A leucine on a strand just short of the C-terminus marks this site on the target, an ASCH domain-containing protein from a Candidatus Bathyarchaeota archaeon. The site also takes in the end of a helix and the glycine-containing loop after it. The binder is a nanobody. All structures and binding effects described here are predicted by computation rather than measured.

Target: MKTLVFSKEYKNKILSGKKTSTLRLKTLLKKGDLVNIIVGGEKIGVAKIIQVKKVTLKELSTSEVIKDGFKSKKQLLKALRKHYPSANLTEQTTLYLITFLLQ

Starting nanobody: QVQLVESGGGLVQPRGSLRLSCAASGFTSKIFSMSWYRQAPGKEREMVSTIFFANGLINYSDSVKGRFTISRDNAKNTVYLHMNSLKPEDTAVYYCNARTSSSRPWGQGTQVTVSS

Structure prediction before any mutation:
Amino acid sequence: MKTLVFSKEYKNKILSGKKTSTLRLKTLLKKGDLVNIIVGGEKIGVAKIIQVKKVTLKELSTSEVIKDGFKSKKQLLKALRKHYPSANLTEQTTLYLITFLLQ
Amino acid sequence: QVQLVESGGGLVQPRGSLRLSCAASGFTSKIFSMSWYRQAPGKEREMVSTIFFANGLINYSDSVKGRFTISRDNAKNTVYLHMNSLKPEDTAVYYCNARTSSSRPWGQGTQVTVSS
């Protein structure tokens, strides 16, 4: 079974439904895939992938930012830069917005 | 320990309605969400609906969307599944499940039978 891995700080946001998506630079995931959700090295459950959307950081809506677990695009960008310190992230950077439904 | 007790199952005619209840009791860990699952004979258990406690987010499987409604009574730690426009393919044992800070308890299940 495929896996989505998260930093430990996202555990409560994922379990509580405050985070229902993730942004990744690349992915092999597709709608309908079942994935193990691993947070801080711990499996917290299985999720179904319900959407994989190719987006730029400029295109992200307020609704998409909130569903990703952030209060603002500025906060989201800060988290992305922390998780991808070697990437040269710009407004035109293409990412995959992966929406998952915890089972 | 969170304990879950389902009720409200029974025999119903097609296009009929039922309301299932799931009562959470015991000294509880933090509950993040509660869900309804169902298992028909010879099939795998499937998610029907989930309600998240922190923000009220609700999810439905495609097979029940528009016919079933999940709701929560915060004062009673009770979650309901309102089932409308029932079909024979809705026949299953319905299980309540909670995601808590420490465990994922399941109820015993309640049988729903939609007869022709």
């Amino acid at each position: 079974m495929k896996t989505l891995v998260f930093s430990k700080e996202y555990k409560n946001k994922i379990l509580s439904g405050k985070k229902t998506s993730t942004l990744r630079l690349k992915t092999l995931l597709k709608k309908g895939d079942l994935v193990n959700i691993i947070v801080g090295g711990e499996k917290i459950g299985v999720a179904k992938i319900i959407q994989v959307k190719k987006v730029t950081l400029k295109e992200l809506s307020t609704s998409e930012v909130i569903k990703d677990g952030f209060k603002s695009k500025k906060q989201l960008l800060k988290a992305l830069r922390k998780h991808y310190p070697s990437a040269n992230l710009t407004e035109q950077t293409t990412l995959y917005l992966i929406t998952f439904l915890l089972q | 320990q969170v304990q879950l007790v389902e009720s409200g199952g029974g025999l119903v005619q097609p296009r009929g309605s039922l309301r299932l209840s799931c009562a959470a009791s015991g000294f509880t860990s933090k509950i993040f969400s509660m869900s309804w699952y169902r298992q028909a004979p010879g099939k795998e258990r499937e998610m029907v609906s989930t309600i998240f406690f922190a923000n009220g987010l609700i999810n439905y499987s495609d097979s029940v969307k528009g016919r079933f409604t999940i709701s929560r009574d915060n004062a009673k730690n009770t979650v309901y599944l309102h089932m409308n426009s029932l079909k024979p393919e809705d026949t299953a044992v319905y299980y309540c499940n909670a995601r808590t800070s420490s465990s994922r308890p399941w109820g015993q299940g309640t049988q729903v039978t939609v007869s022709s």

Numbering runs sequentially along each chain and follows no antibody scheme. Initially, nanobody Met47 and Asn59 rest on that leucine, target Leu101. Phe32 in CDR1 and Phe52 in CDR2 cover target Leu15 and Ser16, while Asn55 hydrogen-bonds to the backbone of target Gly17. Framework Tyr37 and CDR3 residues Arg99 and Arg104 bond to the backbone of the target's terminal Gln103. Each variant alters the baseline, meaning the best nanobody so far.

Changing Ser33 to Thr in CDR1 makes the modelled interface deteriorate sharply. The serine has no lasting contact with the target, yet the variant cannot be placed with confidence. The added methyl group may crowd its neighbours, but the contacts offer no explanation. Ser33 stays.

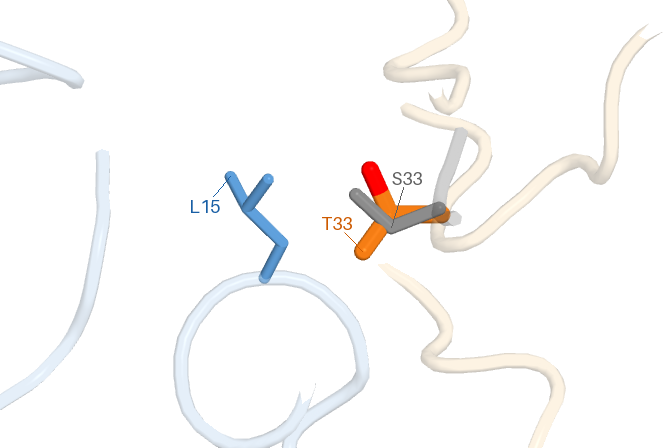
Ser33 to Thr near target Leu15, with the old side chain gray, the new one orange and target residues blue. Dashes in these pictures mark polar contacts in a single prediction; the text follows the consensus of the predictions, so the two can differ.

With Phe32 to Ile and Arg104 to Asn together, the modelled interface again deteriorates greatly. No reliable pose remains. The pair removes both the ring lying on target Leu15 and Ser16 and the long side chain reaching target Gln103, so either loss could be responsible. Neither substitution is kept.

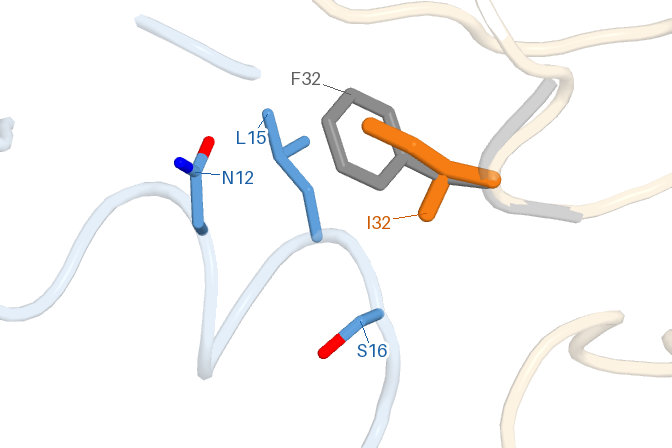
Phe32 to Ile beside target Asn12, Leu15 and Ser16, with the variant overlaid on the earlier pose.

Ser29 to Asp in CDR1, combined with Ser102 to Asn in CDR3, leaves the modelled interface essentially unchanged. Neither position engages the target steadily before or after. Nanobody Tyr37 loses its bond to target Gln103 at no evident net cost, and the baseline stands.

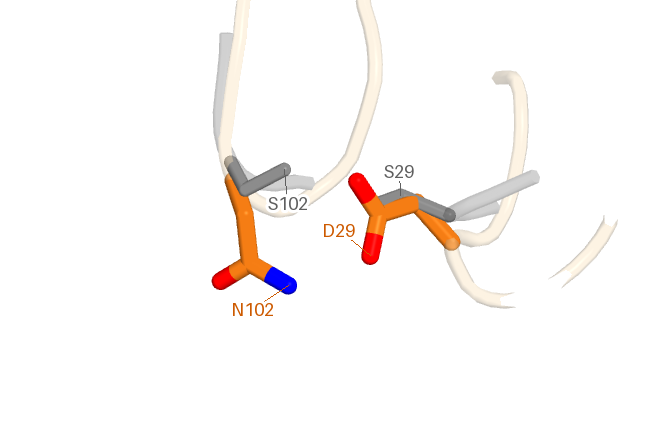
Ser29 to Asp and Ser102 to Asn, with no target residue near enough to draw.

Arg104 to Tyr, on its own, causes a large deterioration in the modelled interface. The arginine bonds to the backbone of target Gln103, whereas the tyrosine variant finds no dependable pose. A flexible, positively charged hydrogen-bond donor probably suits this chain end better than a stiff, neutral ring. The arginine is retained.

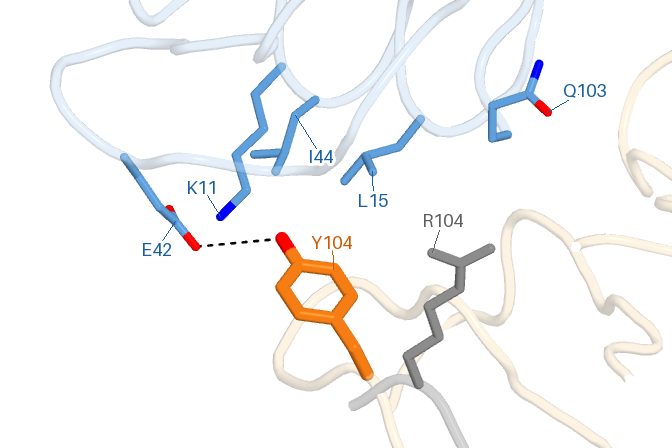
Arg104 to Tyr, shown with target Lys11, Leu15, Glu42, Ile44 and Gln103.

When Phe32 to Tyr accompanies Ser102 to Gly, the modelled interface improves. The ring still covers target Leu15 and Ser16, and its new hydroxyl bonds to target Asn12, although nanobody Tyr37 lets go of target Gln103. The hydroxyl is a plausible source of the gain, but Gly102, which has no steady contact, could contribute by changing CDR3 flexibility. Both substitutions enter the baseline.

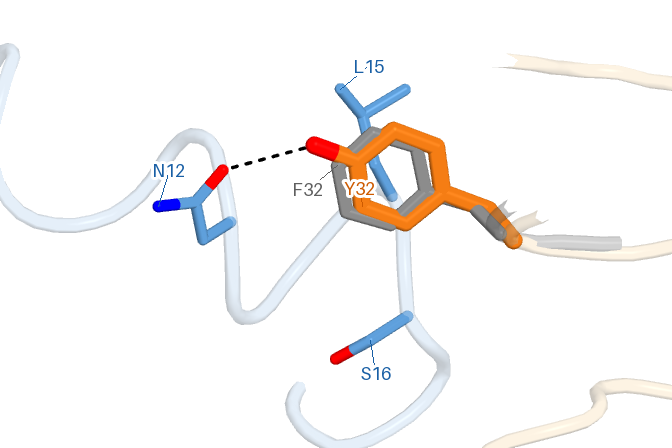
Phe32 to Tyr against target Asn12, Leu15 and Ser16.

The combination of Tyr32 to Pro and Leu57 to Phe makes the modelled interface deteriorate severely. Proline still meets target Leu15 and Ser16 but cannot bond to Asn12. In CDR2, Leu57 only grazes target Gly17 and Thr20, while phenylalanine presses on Thr20, Ile50, Lys67 and Thr99. The nanobody shifts, with Phe52 leaving target Leu15 and Ser16 and Met47 leaving target Leu101. Broader contact at one position does not ensure a better overall fit, and the pair is discarded.

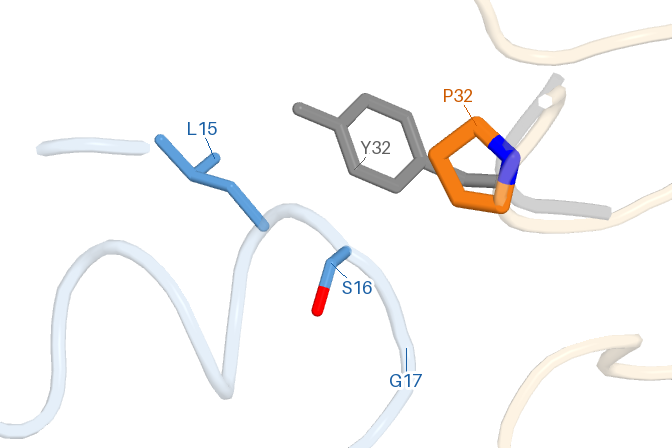
Tyr32 to Pro near target Leu15, Ser16 and Gly17, with the old binder overlaid on the new pose.

On changing Ala54 to Val in CDR2, the modelled interface deteriorates. Alanine brushes target Ser16 and Lys18, whereas valine sits firmly against Ser16. A branched, nonpolar group may be too bulky for this polar turn, so alanine remains.

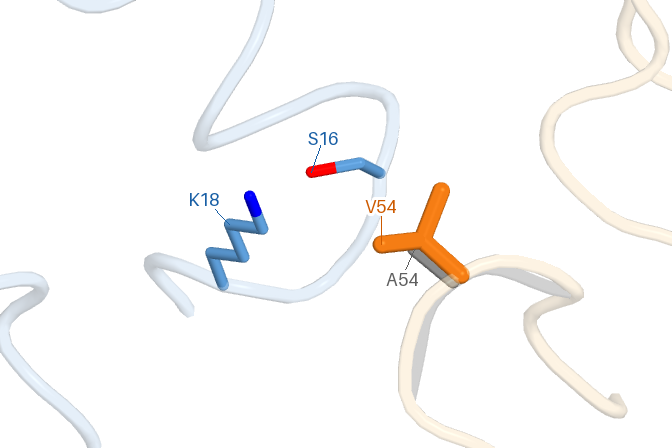
Ala54 to Val beside target Ser16 and Lys18.

Arg104 to Tyr, now in the baseline carrying Tyr32 and Gly102, makes the modelled interface deteriorate just as it did before, by a wide margin. The bond to target Gln103 again gives way to an uncertain pose. The earlier gain evidently does not compensate, and Arg104 stays.

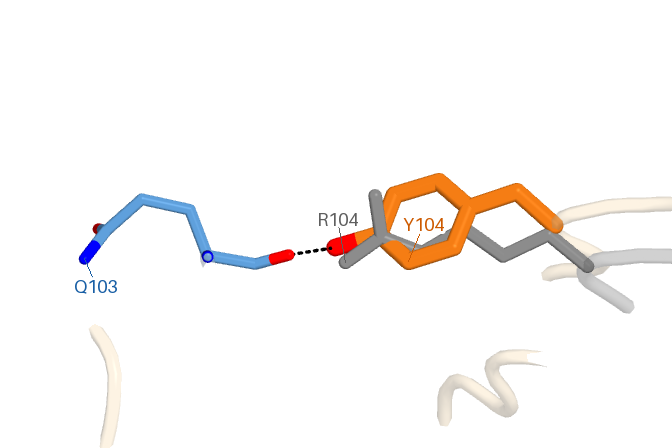
Arg104 to Tyr next to target Gln103.

Asn59 to Tyr in CDR2 improves the modelled interface. Both side chains lie on target Leu101, but an aromatic ring presumably covers a hydrophobic leucine better than a small amide does. Nanobody Met47 gains contact with target Gln103, while Phe52 and Arg99 lose their packing against target Leu15. Tyr59 is carried forward.

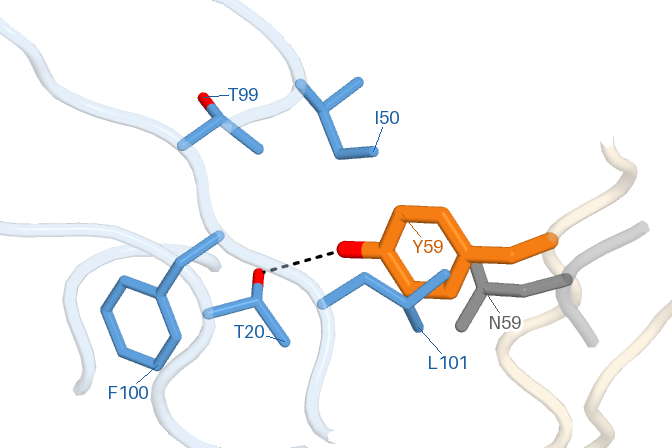
Asn59 to Tyr among target Thr20, Ile50, Thr99, Phe100 and Leu101.

Pairing Leu57 to Ser with Tyr59 to Asp brings a steep deterioration in the modelled interface. No convincing pose is found. Serine removes nonpolar bulk near target Gly17 and Thr20, and aspartate puts a charge where the ring covered target Leu101. Burying that charge would probably be costly, though the two effects cannot be separated. The baseline is unchanged.

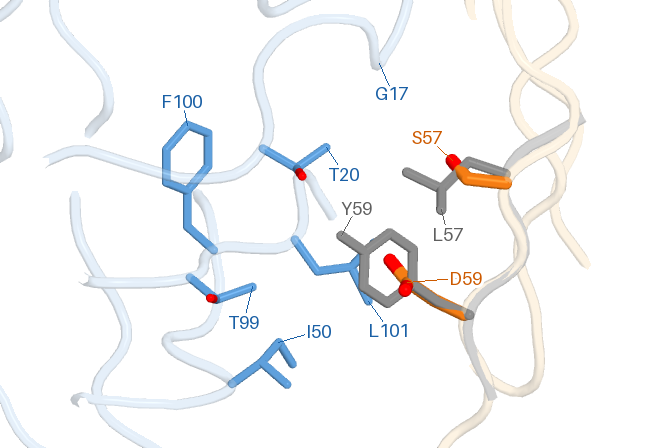
Tyr59 to Asp and Leu57 to Ser, overlaid on the earlier pose, with target Gly17, Thr20, Ile50, Thr99, Phe100 and Leu101.

With Arg99 to His and Arg104 to Asn, the modelled interface deteriorates. Histidine preserves the contacts with target Leu102 and Gln103 but lacks the arginine's bond to the backbone of target Ile44. Asn104 no longer holds Gln103. Lost reach or lost positive charge at either position could account for this, and both arginines are kept.

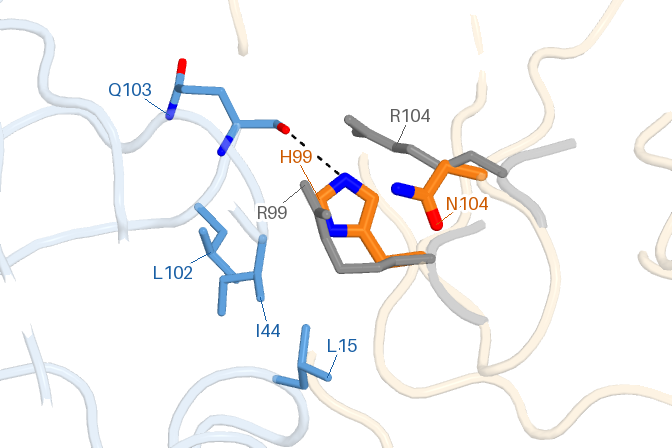
Arg99 to His and Arg104 to Asn, with target Leu15, Ile44, Leu102 and Gln103.

The modelled interface improves with Phe52 to Ile. Phenylalanine by this stage touches target Ser16, Gly17 and Leu101, and isoleucine trades Ser16 for Thr20 as the pose shifts. Nanobody Thr50 now reaches target Leu101 and Ala54 settles against target Gly17 and Lys18, while Met47 and Arg99 release target Gln103. The smaller hydrophobic side chain seems to let CDR2 sit closer to the target. Ile52 joins the baseline.

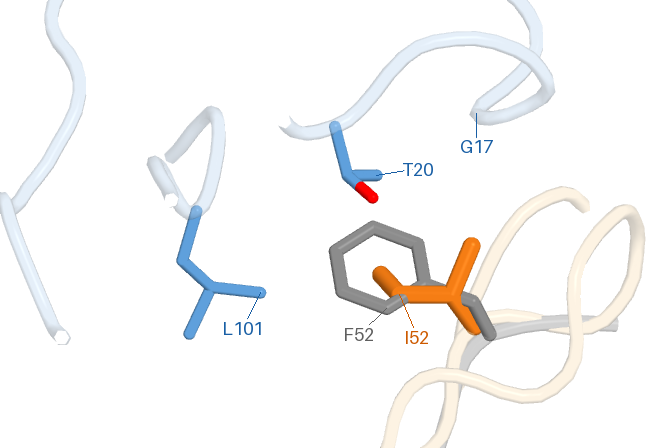
Phe52 to Ile near target Gly17, Thr20 and Leu101, with the old binder overlaid on the new pose.

Introducing Thr50 to Leu and Ala54 to Tyr makes the modelled interface deteriorate markedly. The larger residues keep the same target partners, Leu101 for the first and Gly17 and Lys18 for the second. Around them, despite some new packing, nanobody Met47 loses target Leu101, Ile52 loses target Thr20, and Asn55 loses its bond to target Gly17. Extra bulk at either position may prop the surfaces apart. Neither is adopted.

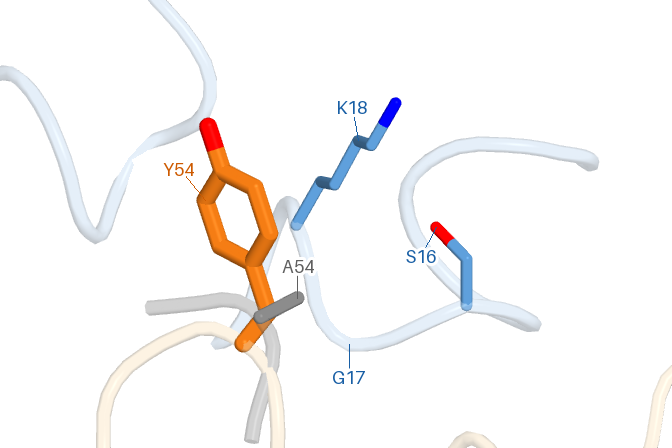
Ala54 to Tyr against target Ser16, Gly17 and Lys18.

Tyr59 to Asn together with Arg104 to Asn produces a major deterioration of the modelled interface. In the shifted pose, Tyr59 bonds to target Lys48 and covers Ile50 and Leu101, of which asparagine retains only Ile50. Asn104 lacks the bond to target Gln103, and nanobody Met47 slips off target Leu101. Both ends of the interface are disturbed, so neither substitution can be singled out, and the baseline holds.

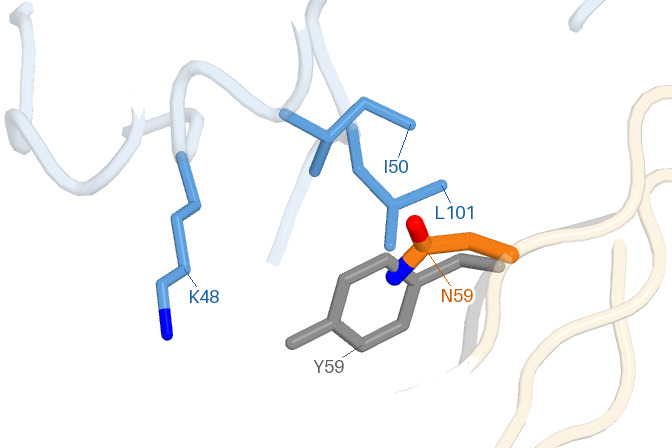
Tyr59 to Asn beside target Lys48, Ile50 and Leu101.

After Asn55 to Glu, the modelled interface deteriorates heavily. Asparagine bonds to target Thr20 and the Gly17 backbone and leans on Lys67. Glutamate only touches target Ile66, forming no salt bridge with the nearby lysines, and nanobody Met47, Ile52 and Ala54 lose packing too. A short amide that both donates and accepts hydrogen bonds likely fits where a longer carboxylate cannot. Asn55 stays.

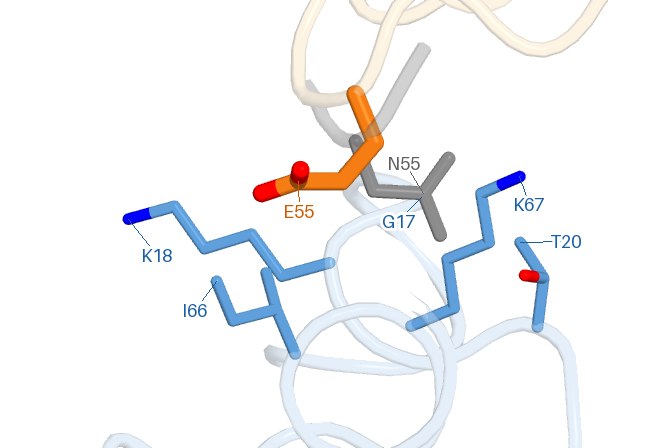
Asn55 to Glu among target Gly17, Lys18, Thr20, Ile66 and Lys67.

Tyr32 to Ser makes little difference to the modelled interface. In the present pose the tyrosine no longer bonds to target Asn12 and merely touches Ser16, as serine also does. Nanobody Arg99 switches its backbone partner from target Leu15 to Gln103. The ring appears dispensable in this pose, but with nothing gained, Tyr32 remains.

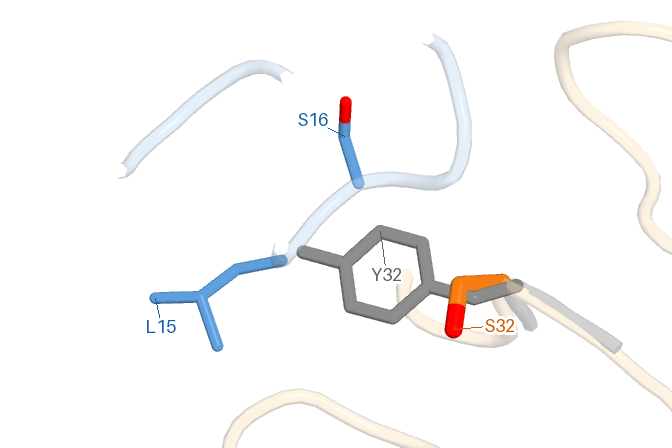
Tyr32 to Ser near target Leu15 and Ser16.

The best design therefore carries Phe32 to Tyr, Phe52 to Ile, Asn59 to Tyr and Ser102 to Gly. Its modelled interface is confidently placed and greatly improved over the start.

Final nanobody: QVQLVESGGGLVQPRGSLRLSCAASGFTSKIYSMSWYRQAPGKEREMVSTIIFANGLIYYSDSVKGRFTISRDNAKNTVYLHMNSLKPEDTAVYYCNARTSGSRPWGQGTQVTVSS

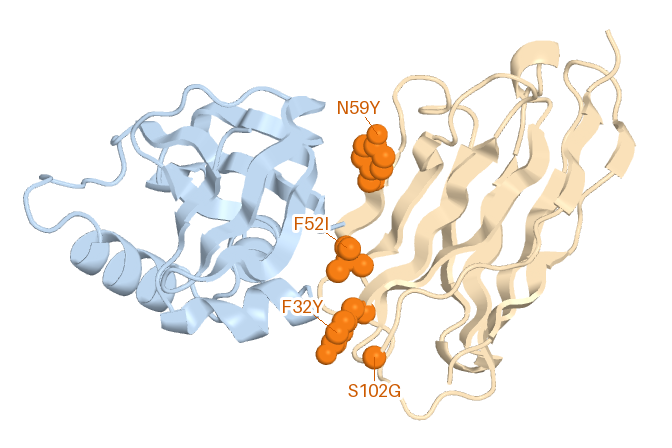
The final complex, with the target pale blue, the binder pale orange and side chains that differ from the start as orange spheres.

For this target, the predictions favor an interface carried mainly by CDR2. Target Leu101 is best covered by an aromatic residue at nanobody position 59 and a compact hydrophobic one at 52, supported by Met47 and Thr50. The target surface around Gly17 and Thr20 suits a small residue at nanobody position 54 and a short amide at 55, with Leu57 alongside. In CDR3, the predictions favor keeping Arg104, which reaches the backbone of target Gln103, and less certainly Arg99, which reaches that of Leu15. Framework Asp62 forms a salt bridge with target Lys31, though nanobody Lys65 puts a like charge nearby, and neither position has been varied. Nanobody position 32 accepts tyrosine or serine in the final pose. The substitutions to avoid are threonine at 33, added bulk at 54, glutamate at 55, tyrosine at 104 and, probably, small polar or charged residues at 59.